# Tuning a nanobody against CheD

The target is the bacterial probable chemoreceptor glutamine deamidase CheD.

Target sequence: MSEENIINVNMAAMNVATPPRHLRTVLGSCVGVFLYEPRLKLGGLVHIMLPDAPEGAAPGSFNPAKFATSGIPALIDLMQKEGAVKKNLVCKICGGAKMFAGFSANSVVDIGSRNQTAVIDTLAKAGLKIVAKDVGGTSGRKILADLETGLIKIMHFNVGEKVI

Starting nanobody, numbered sequentially along the chain: QVQLQESGGGLVQAGGSLRLSCAASGSTDDILTMGWYRQAPGKLRELVAAIFRAGVPTYADSVKGRFTISRDNAKNTVYLQMNSLKAEDTAVYYCNARVLRRPEVQKYWGQGTQVTVSS

This is the structural model for those sequences.
């Protein structure tokens, strides 16, 4: 597969694609949320860094893709604007690992687990069922979502390759 | 049905610029995605850039930073501004549209426009 057909979705970003493109990202404690509309072969990926959007913040004062509670609704809205029907969306999630950085205080909080919880809760509140997930653990992941099939290839940095 | 008419191709020196246009006509309600593919002799057709109805653009890595896709929904027209052209950009450029025809999506193609980059 050619690099010409790969779209990288960076931390705190989102994007959409159709065949022949693929959506790629690298996940540590962040959670990737992949939504797929099979009839349209339309996929969307958001790379969530943190659980909760700032309470009371003015619209447009923060990047909605950064937080689970704002990024997931924003991705759903974008896909619906592109013709998706919410009830047809297939949802898969990856990431949320417990990453250790020596003596960093943030690694003690286990932001990966907090991201997972916020993502799962936000998806449930939006009425979306998670049909597959590869979350947690202690290793980072590189993921590649194929828009022709809706399958995600996952390469764990210290384990191996799997598909969901 | 949808008809796609490309224009703006031609011969240009390396480092130069061209602007491609593609206008859609016919049954143009529910055009979802418009974009550009290219095909060099002996190669497979490859995606260059696409833009969604909401205005979200995507680019192949080989053109990122040099090409800009834009869309005028009122005119059902997509544009590709091609800057810093290289010999490797020489190809026939095809306009593409994805159109919702419930319950399916249909793809329409233009006839193509030649872009030739000379050194």
């Amino acid at each position: 597969m050619s690099e010409e057909n790969i779209i990288n979705v960076n931390m705190a970003a989102m994007n959409v694609a159709t065949p022949p493109r693929h959506l790629r990202t690298v996940l540590g404690s962040c959670v990737g949320v992949f939504l797929y509309e099979p009839r349209l072969k339309l996929g969307g990926l958001v790379h969530i860094m943190l659980p909760d959007a700032p309470e009371g913040a003015a619209p447009g004062s923060f990047n909605p893709a950064k937080f689970a509670t704002s990024g997931i609704p924003a991705l759903i809205d974008l896909m619906q604007k592109e013709g998706a029907v919410k009830k047809n969306l297939v949802c898969k999630i990856c990431g949320g690992a417990k990453m250790f950085a020596g003596f960093s205080a943030n690694s003690v909080v286990d932001i990966g687990s907090r991201n997972q919880t916020a993502v799962i809760d936000t998806l449930a509140k939006a009425g979306l069922k998670i049909v597959a997930k590869d979350v947690g653990g202690t290793s980072g992941r590189k993921i590649l979502a194929d828009l022709e099939t809706g399958l995600i290839k996952i390469m764990h940095f210290n384990v191996g390759e799997k598909v969901i | 049905q949808v008809q796609l008419q490309e224009s703006g191709g031609g011969l240009v020196q390396a480092g130069g610029s061209l602007r491609l246009s593609c206008a859609a006509s016919g049954s143009t309600d529910d055009i979802l995605t418009m974009g550009w593919y290219r095909q060099a002799p002996g190669k497979l057709r490859e995606l260059v850039a696409a833009i969604f109805r909401a205005g979200v653009p995507t680019y192949a890595d080989s053109v990122k930073g040099r090409f800009t896709i834009s869309r005028d929904n009122a005119k059902n027209t997509v544009y590709l501004q091609m800057n810093s052209l290289k010999a490797e950009d020489t190809a026939v450029y095809y306009c593409n549209a994805r159109v919702l025809r419930r319950p399916e999506v249909q793809k329409y193609w233009g006839q193509g426009t030649q872009v030739t980059v000379s050194s």

All structures and binding changes here are computed predictions, and none has been measured in the lab.

## CDR2 and CDR3

What does F52V do? The binder's F52, in CDR2, lies against the target's V16, A17, T18, L42 and E82.

Prediction: binding is weaker, and the mutant has no reliable docked position. Valine is probably too short to cover the surface that the phenyl ring spans. The starting design remains the current lead.

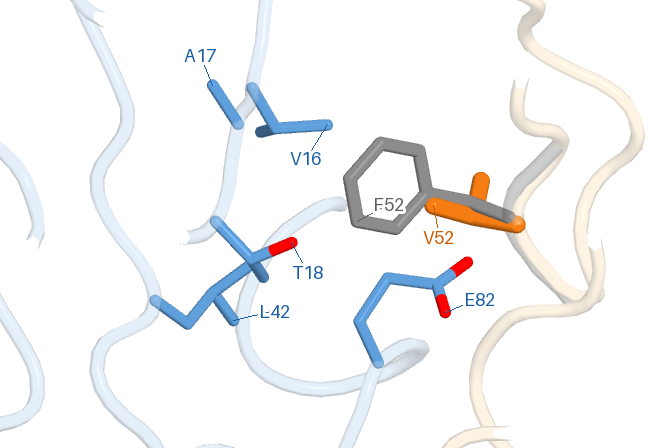
F52V overlaid on the earlier pose near target V16, A17, T18, L42 and E82, with the old side chain gray, the new one orange and target residues blue. Only one of the repeated predictions is pictured each time, with dashes for its possible hydrogen bonds; the text goes by what most predictions agree on, which may be fewer bonds.

How does P103G/V105A fare in CDR3? The binder's P103 grazes the target's R39, and V105 rests on the neighboring loop residue L40.

Prediction: the pair is advantageous and becomes the current lead. G103 lightly touches both R39 and L40, while A105 keeps the packing against L40. A more flexible backbone and a smaller side chain may let CDR3 settle better, though neither mutation can be credited alone.

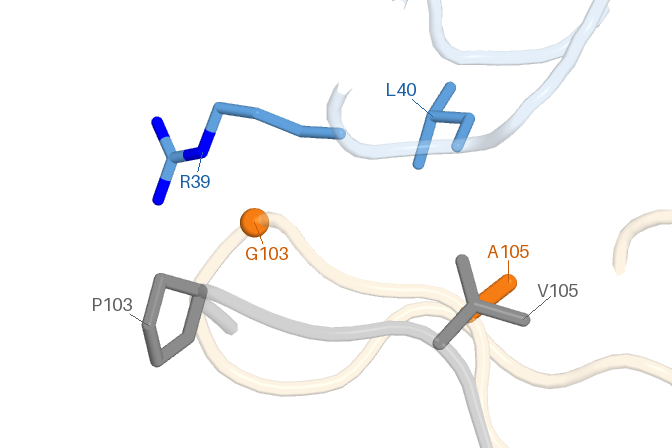
P103G/V105A beside target R39 and L40.

## The edges of CDR1 and CDR3

Do the charges introduced by T33K/R101E matter? Neither the binder's T33, in CDR1, nor its R101, in CDR3, keeps a steady contact with the target.

Prediction: binding is much weaker, with no convincing complex, so the current lead stands. The contacts do not explain this. Either residue might support the shape of the binder's loops.

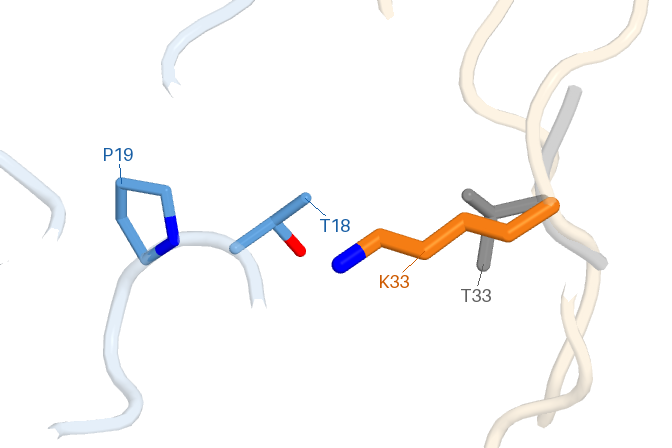
T33K superimposed on the earlier pose near target T18 and P19.

## CDR2 between the target's strands and helix

Can leucine do the job of phenylalanine in F52L? The binder's ring reaches the target's V16, A17, T18, L42 and E82.

Prediction: the swap is damaging and is not kept. L52 holds on to V16 and E82 but loses A17, T18 and L42. Elsewhere, the binder's T58 gains packing against target I7, and its R53 loses a hydrogen bond to the backbone of target K81. Being hydrophobic seems insufficient without the ring's broad, flat shape.

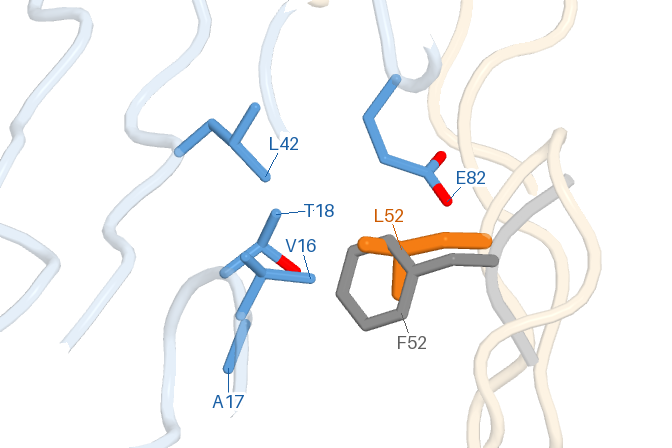
F52L among target V16, A17, T18, L42 and E82.

What about V56Y? In the current lead, this CDR2 valine only brushes the target's N15 and V16, on a strand, and L78, on a helix.

Prediction: binding is weaker, and valine stays. Y56 hydrogen-bonds to N15 and lies against N15 and V16, but the bond from binder R53 to the target's K81 backbone disappears. The larger side chain may shift CDR2, so that its new contacts cost more than they bring.

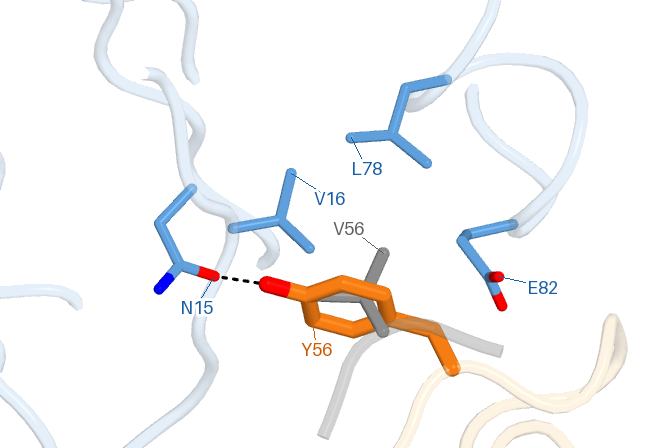
V56Y with target N15, V16, L78 and E82.

## The rim of the interface

What happens with V56R/G103W? The binder's V56 skims target N15, V16 and L78, while its G103 skims R39 and L40.

Prediction: this mutant binds more weakly and is set aside. The model cannot place it with confidence. Both mutations add considerable bulk, so crowding is plausible, but their effects cannot be separated.

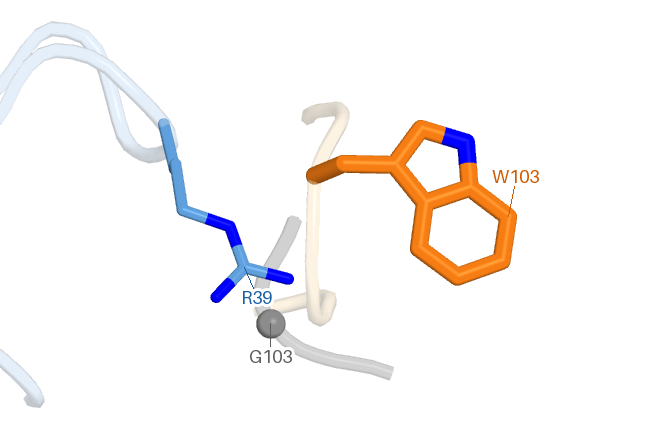
G103W laid onto the earlier pose next to target R39.

Does the shape of a side chain matter in L32I? The binder's L32, in CDR1, makes glancing contact with the target's L40, E82 and G83.

Prediction: the mutation is highly damaging, leaving no dependable binding arrangement, and it is dropped. Such light contacts hardly explain so large an effect. Isoleucine is the same size as leucine but branches closer to the backbone, which may disturb how CDR1 fits.

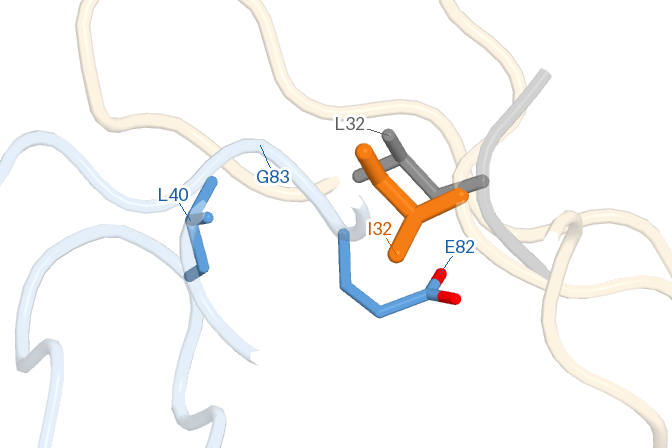
L32I overlaid on the earlier pose by target L40, E82 and G83.

## Around the target's L40 and R21

What follows from A105G? The methyl group of the binder's A105 sits against the target's L40.

Prediction: much weaker binding, without a well-defined complex. Glycine removes the side chain and loosens the backbone, and either effect could unsettle CDR3 on L40. The current lead keeps alanine.

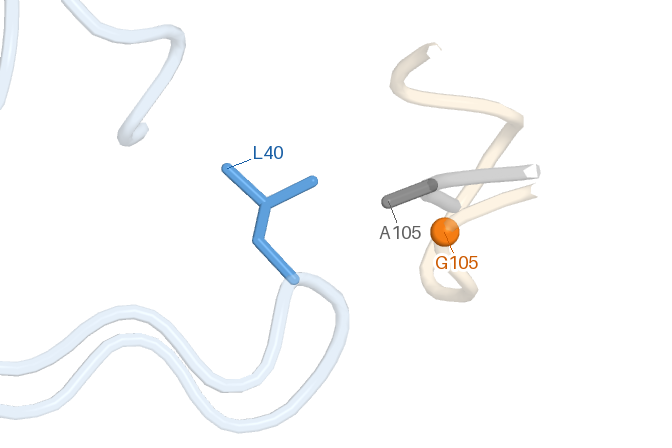
A105G superimposed on the earlier pose at target L40.

How does the interface respond to T58K? The binder's T58, in CDR2, forms a hydrogen bond with R21 in a target loop.

Prediction: the change is severely damaging, and threonine stays. No trustworthy docking emerges. Lysine cannot accept a hydrogen bond from arginine as threonine can, and its positive charge probably repels R21.

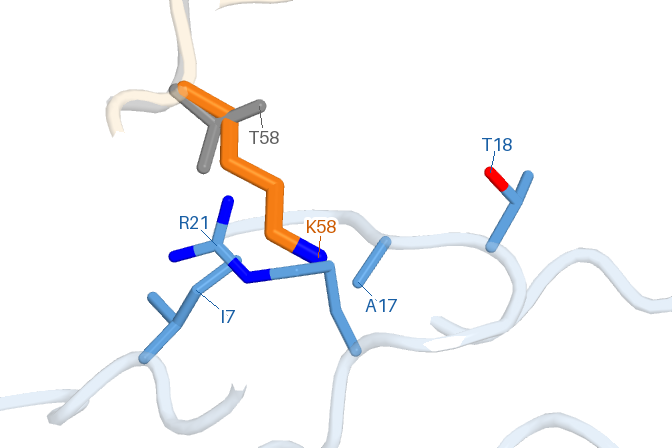
T58K laid onto the earlier pose near target I7, A17, T18 and R21.

And A105M? Here a long, flexible hydrophobic side chain replaces the binder's alanine where it meets target L40.

Prediction: binding is far weaker and the mutant's placement is uncertain, so it is discarded. Taken with the glycine result, this suggests a snug site that rewards a small side chain but has little room for a long one.

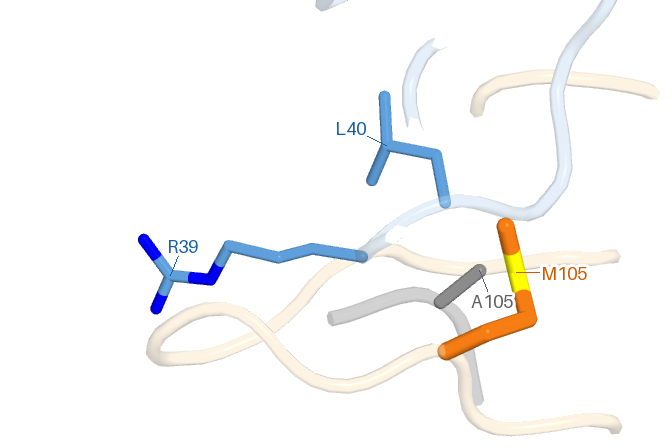
A105M overlaid on the earlier pose beside target R39 and L40.

What does an aromatic ring bring in L32Y? The binder's leucine lies at the edge of the target's L40, E82 and G83, touching them lightly.

Prediction: this mutation is very damaging, gives no credible complex and is not retained. Tyrosine may be too bulky. Since isoleucine also fares poorly, the position seems to depend on leucine's particular shape.

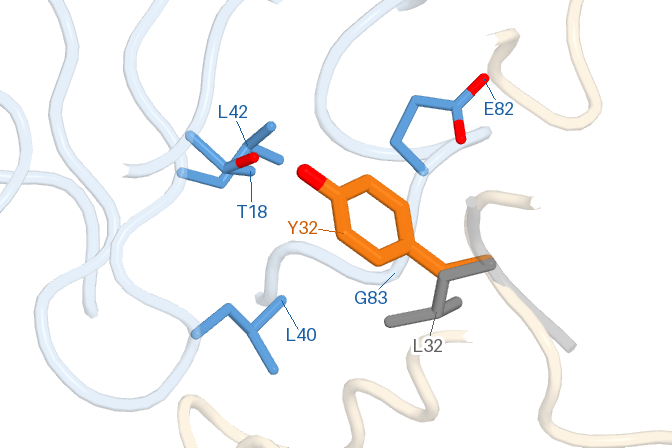
L32Y superimposed on the earlier pose among target T18, L40, L42, E82 and G83.

## The backbone contacts of CDR2

What is the effect of Y59K? The binder's Y59 uses its backbone to hydrogen-bond with the target's R21.

Prediction: the mutation is tolerated, with binding about the same, and the current lead is unchanged. K59 makes the same backbone bond, which probably explains why the side chain matters little. Lysine thus has very different predicted effects at adjacent binder positions 58 and 59.

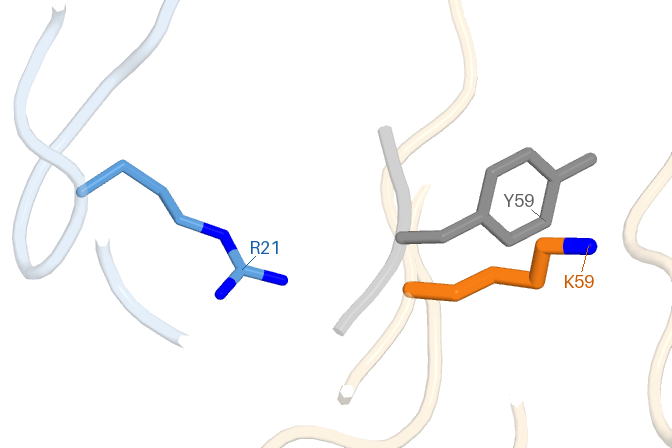
Y59K next to target R21.

Can glutamine stand in for arginine in R53Q? The binder's R53 meets the end of a target helix, hydrogen-bonding to the backbone of K81 and, through its own backbone, to E82.

Prediction: binding is much weaker, with no settled position on the target, so arginine stays. Glutamine can donate hydrogen bonds, but it is shorter and uncharged. Arginine's reach and positive charge likely suit the carbonyl oxygens exposed at the end of the helix.

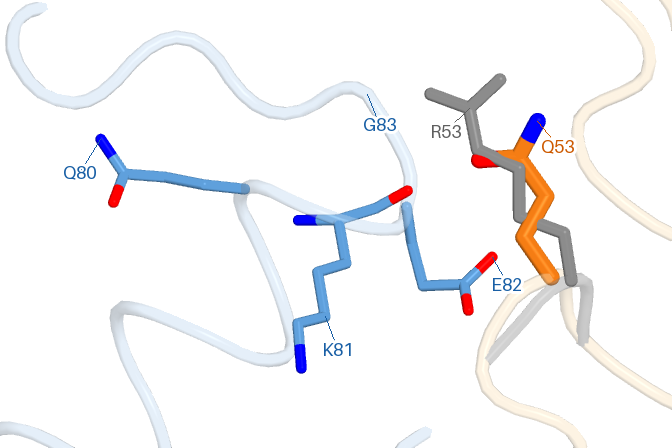
R53Q laid onto the earlier pose near target Q80, K81, E82 and G83.

How does R53I/T58D turn out? The binder's R53 bonds with the target's K81 backbone and E82, while its T58 bonds with R21.

Prediction: the combination is strongly damaging and is not carried forward. No reliable complex is found. Isoleucine's side chain cannot hydrogen-bond, so losing arginine is a plausible cause, as with R53Q. This mutant cannot show what T58D does alone.

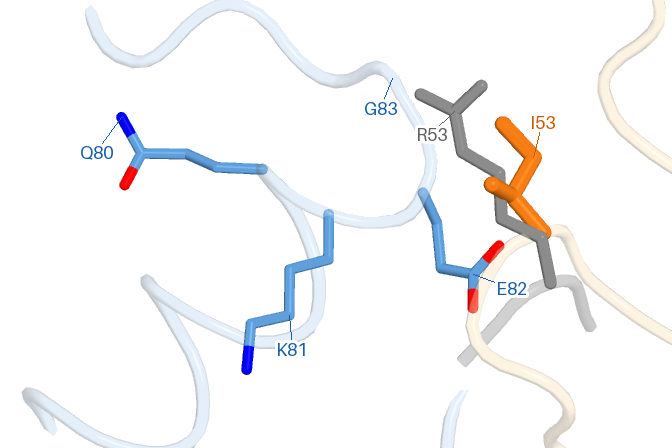
R53I with target Q80, K81, E82 and G83.

## CDR3 near the target's G83

What happens when L100K puts a charge into CDR3? The binder's L100 makes only slight contact with the target's L40.

Prediction: binding is stronger, and this mutant becomes the current lead. K100 hydrogen-bonds to the backbone of target G83, and the binder's L32 now rests firmly against L40. Lysine's long chain can lie along a hydrophobic surface while its amino group reaches a backbone oxygen, which probably suits this spot better than leucine does.

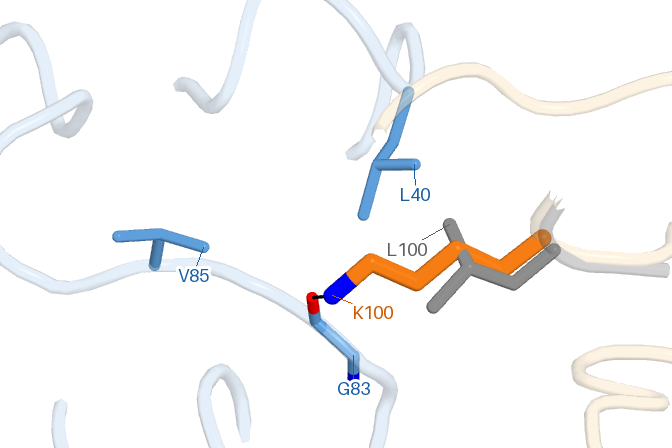
L100K beside target L40, G83 and V85.

## The face of CDR2

What does a larger ring do in F52W? The binder's phenylalanine sits against the target's V16, A17, T18, L42 and E82.

Prediction: binding is far weaker, the docking becomes unreliable, and phenylalanine is retained. Tryptophan probably overfills a space that valine and leucine underfill, so aromatic character alone is not enough.

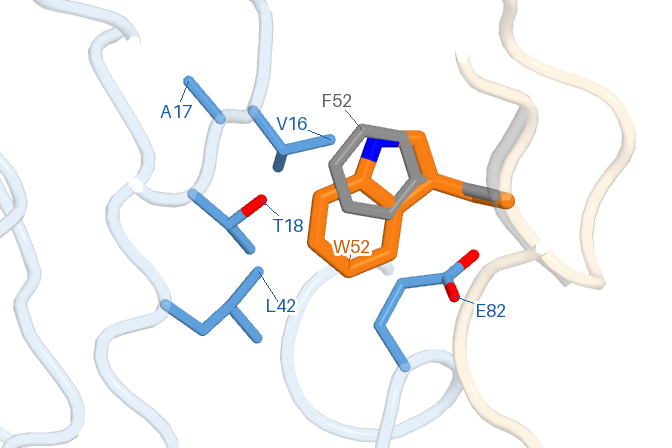
F52W overlaid on the earlier pose among target V16, A17, T18, L42 and E82.

What about T58D by itself? In the current lead, which now carries K100, the binder's T58 only grazes the target's I7 and R21.

Prediction: the mutation is highly advantageous and gives the new current lead. D58 forms a salt bridge with R21. A short, negative side chain appears well matched to this arginine, consistent with the damage predicted for lysine. The result also points to R53I as the likely problem in the earlier pair, although that mutant lacked K100.

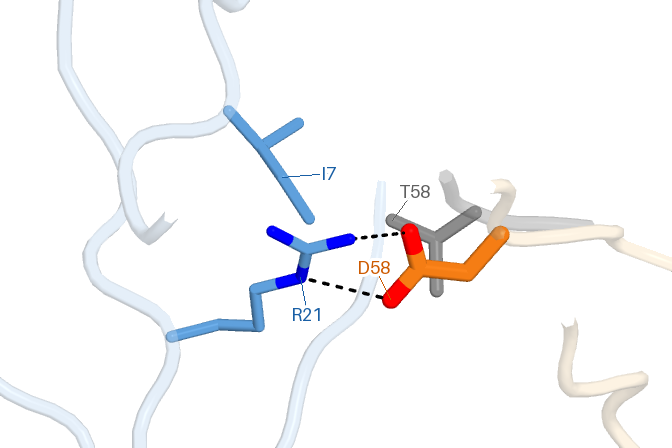
T58D with target I7 and R21.

How does F52V fare with K100 and D58 in place? The binder's F52 now contacts the target's V16, A17, T18 and E82.

Prediction: binding is much weaker, and the current lead stands. V52 still meets V16 and E82 but no longer reaches A17 or T18. The gains elsewhere apparently cannot make up for the missing ring.

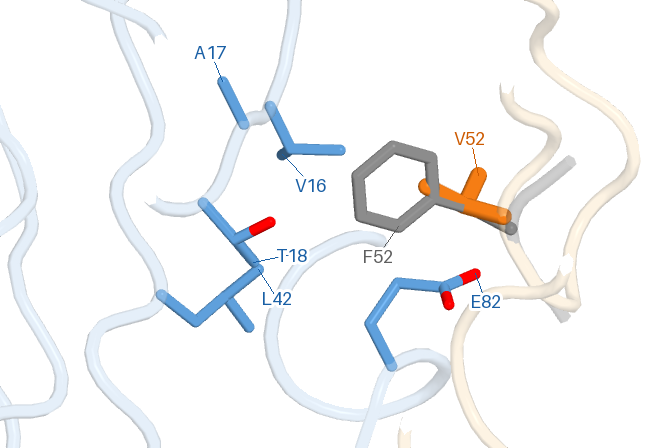
F52V near target V16, A17, T18, L42 and E82.

## What CheD asks of a binder

The best design overall carries T58D/L100K/P103G/V105A. Its predicted binding is far stronger than that of the starting nanobody, and its interface is modelled with confidence.

Final sequence: QVQLQESGGGLVQAGGSLRLSCAASGSTDDILTMGWYRQAPGKLRELVAAIFRAGVPDYADSVKGRFTISRDNAKNTVYLQMNSLKAEDTAVYYCNARVKRRGEAQKYWGQGTQVTVSS

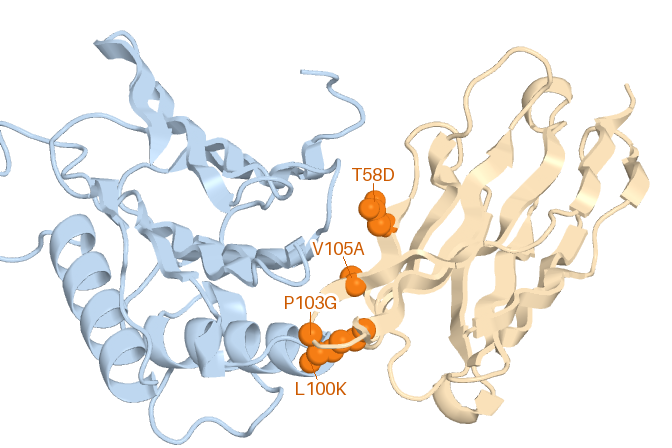
The whole final complex, with the target pale blue, the binder pale orange and side chains that differ from the start as orange spheres.

In CDR2, the predictions favor phenylalanine at binder position 52, covering the target's V16, A17, T18 and E82. They favor arginine at 53, bonded to the target's K81 backbone, and aspartate at 58, paired with target R21. Valine is preferred to tyrosine at 56. The backbones of binder residues 53 and 54 bond with target E82, and that of 59 with R21, so 59 accepts either tyrosine or lysine.

Around the target's L40, the predictions favor leucine at binder position 32, alanine at 105 together with glycine at 103, and lysine at 100, which also reaches the target's G83 backbone. The binder's R98 lies against target T18 and bonds with the L40 backbone, while its R102 backbone and E104 side chain engage target R39, the latter through a salt bridge. These CDR3 residues were never varied.

The predictions argue against smaller or larger side chains at 52, replacing arginine at 53, a positive charge at 58, isoleucine or tyrosine at 32, and glycine or methionine at 105. They also disfavor the pairs T33K/R101E and V56R/G103W. Overall, they favor closely sized hydrophobic side chains, flanked by charged ones that each meet a complementary partner on the target.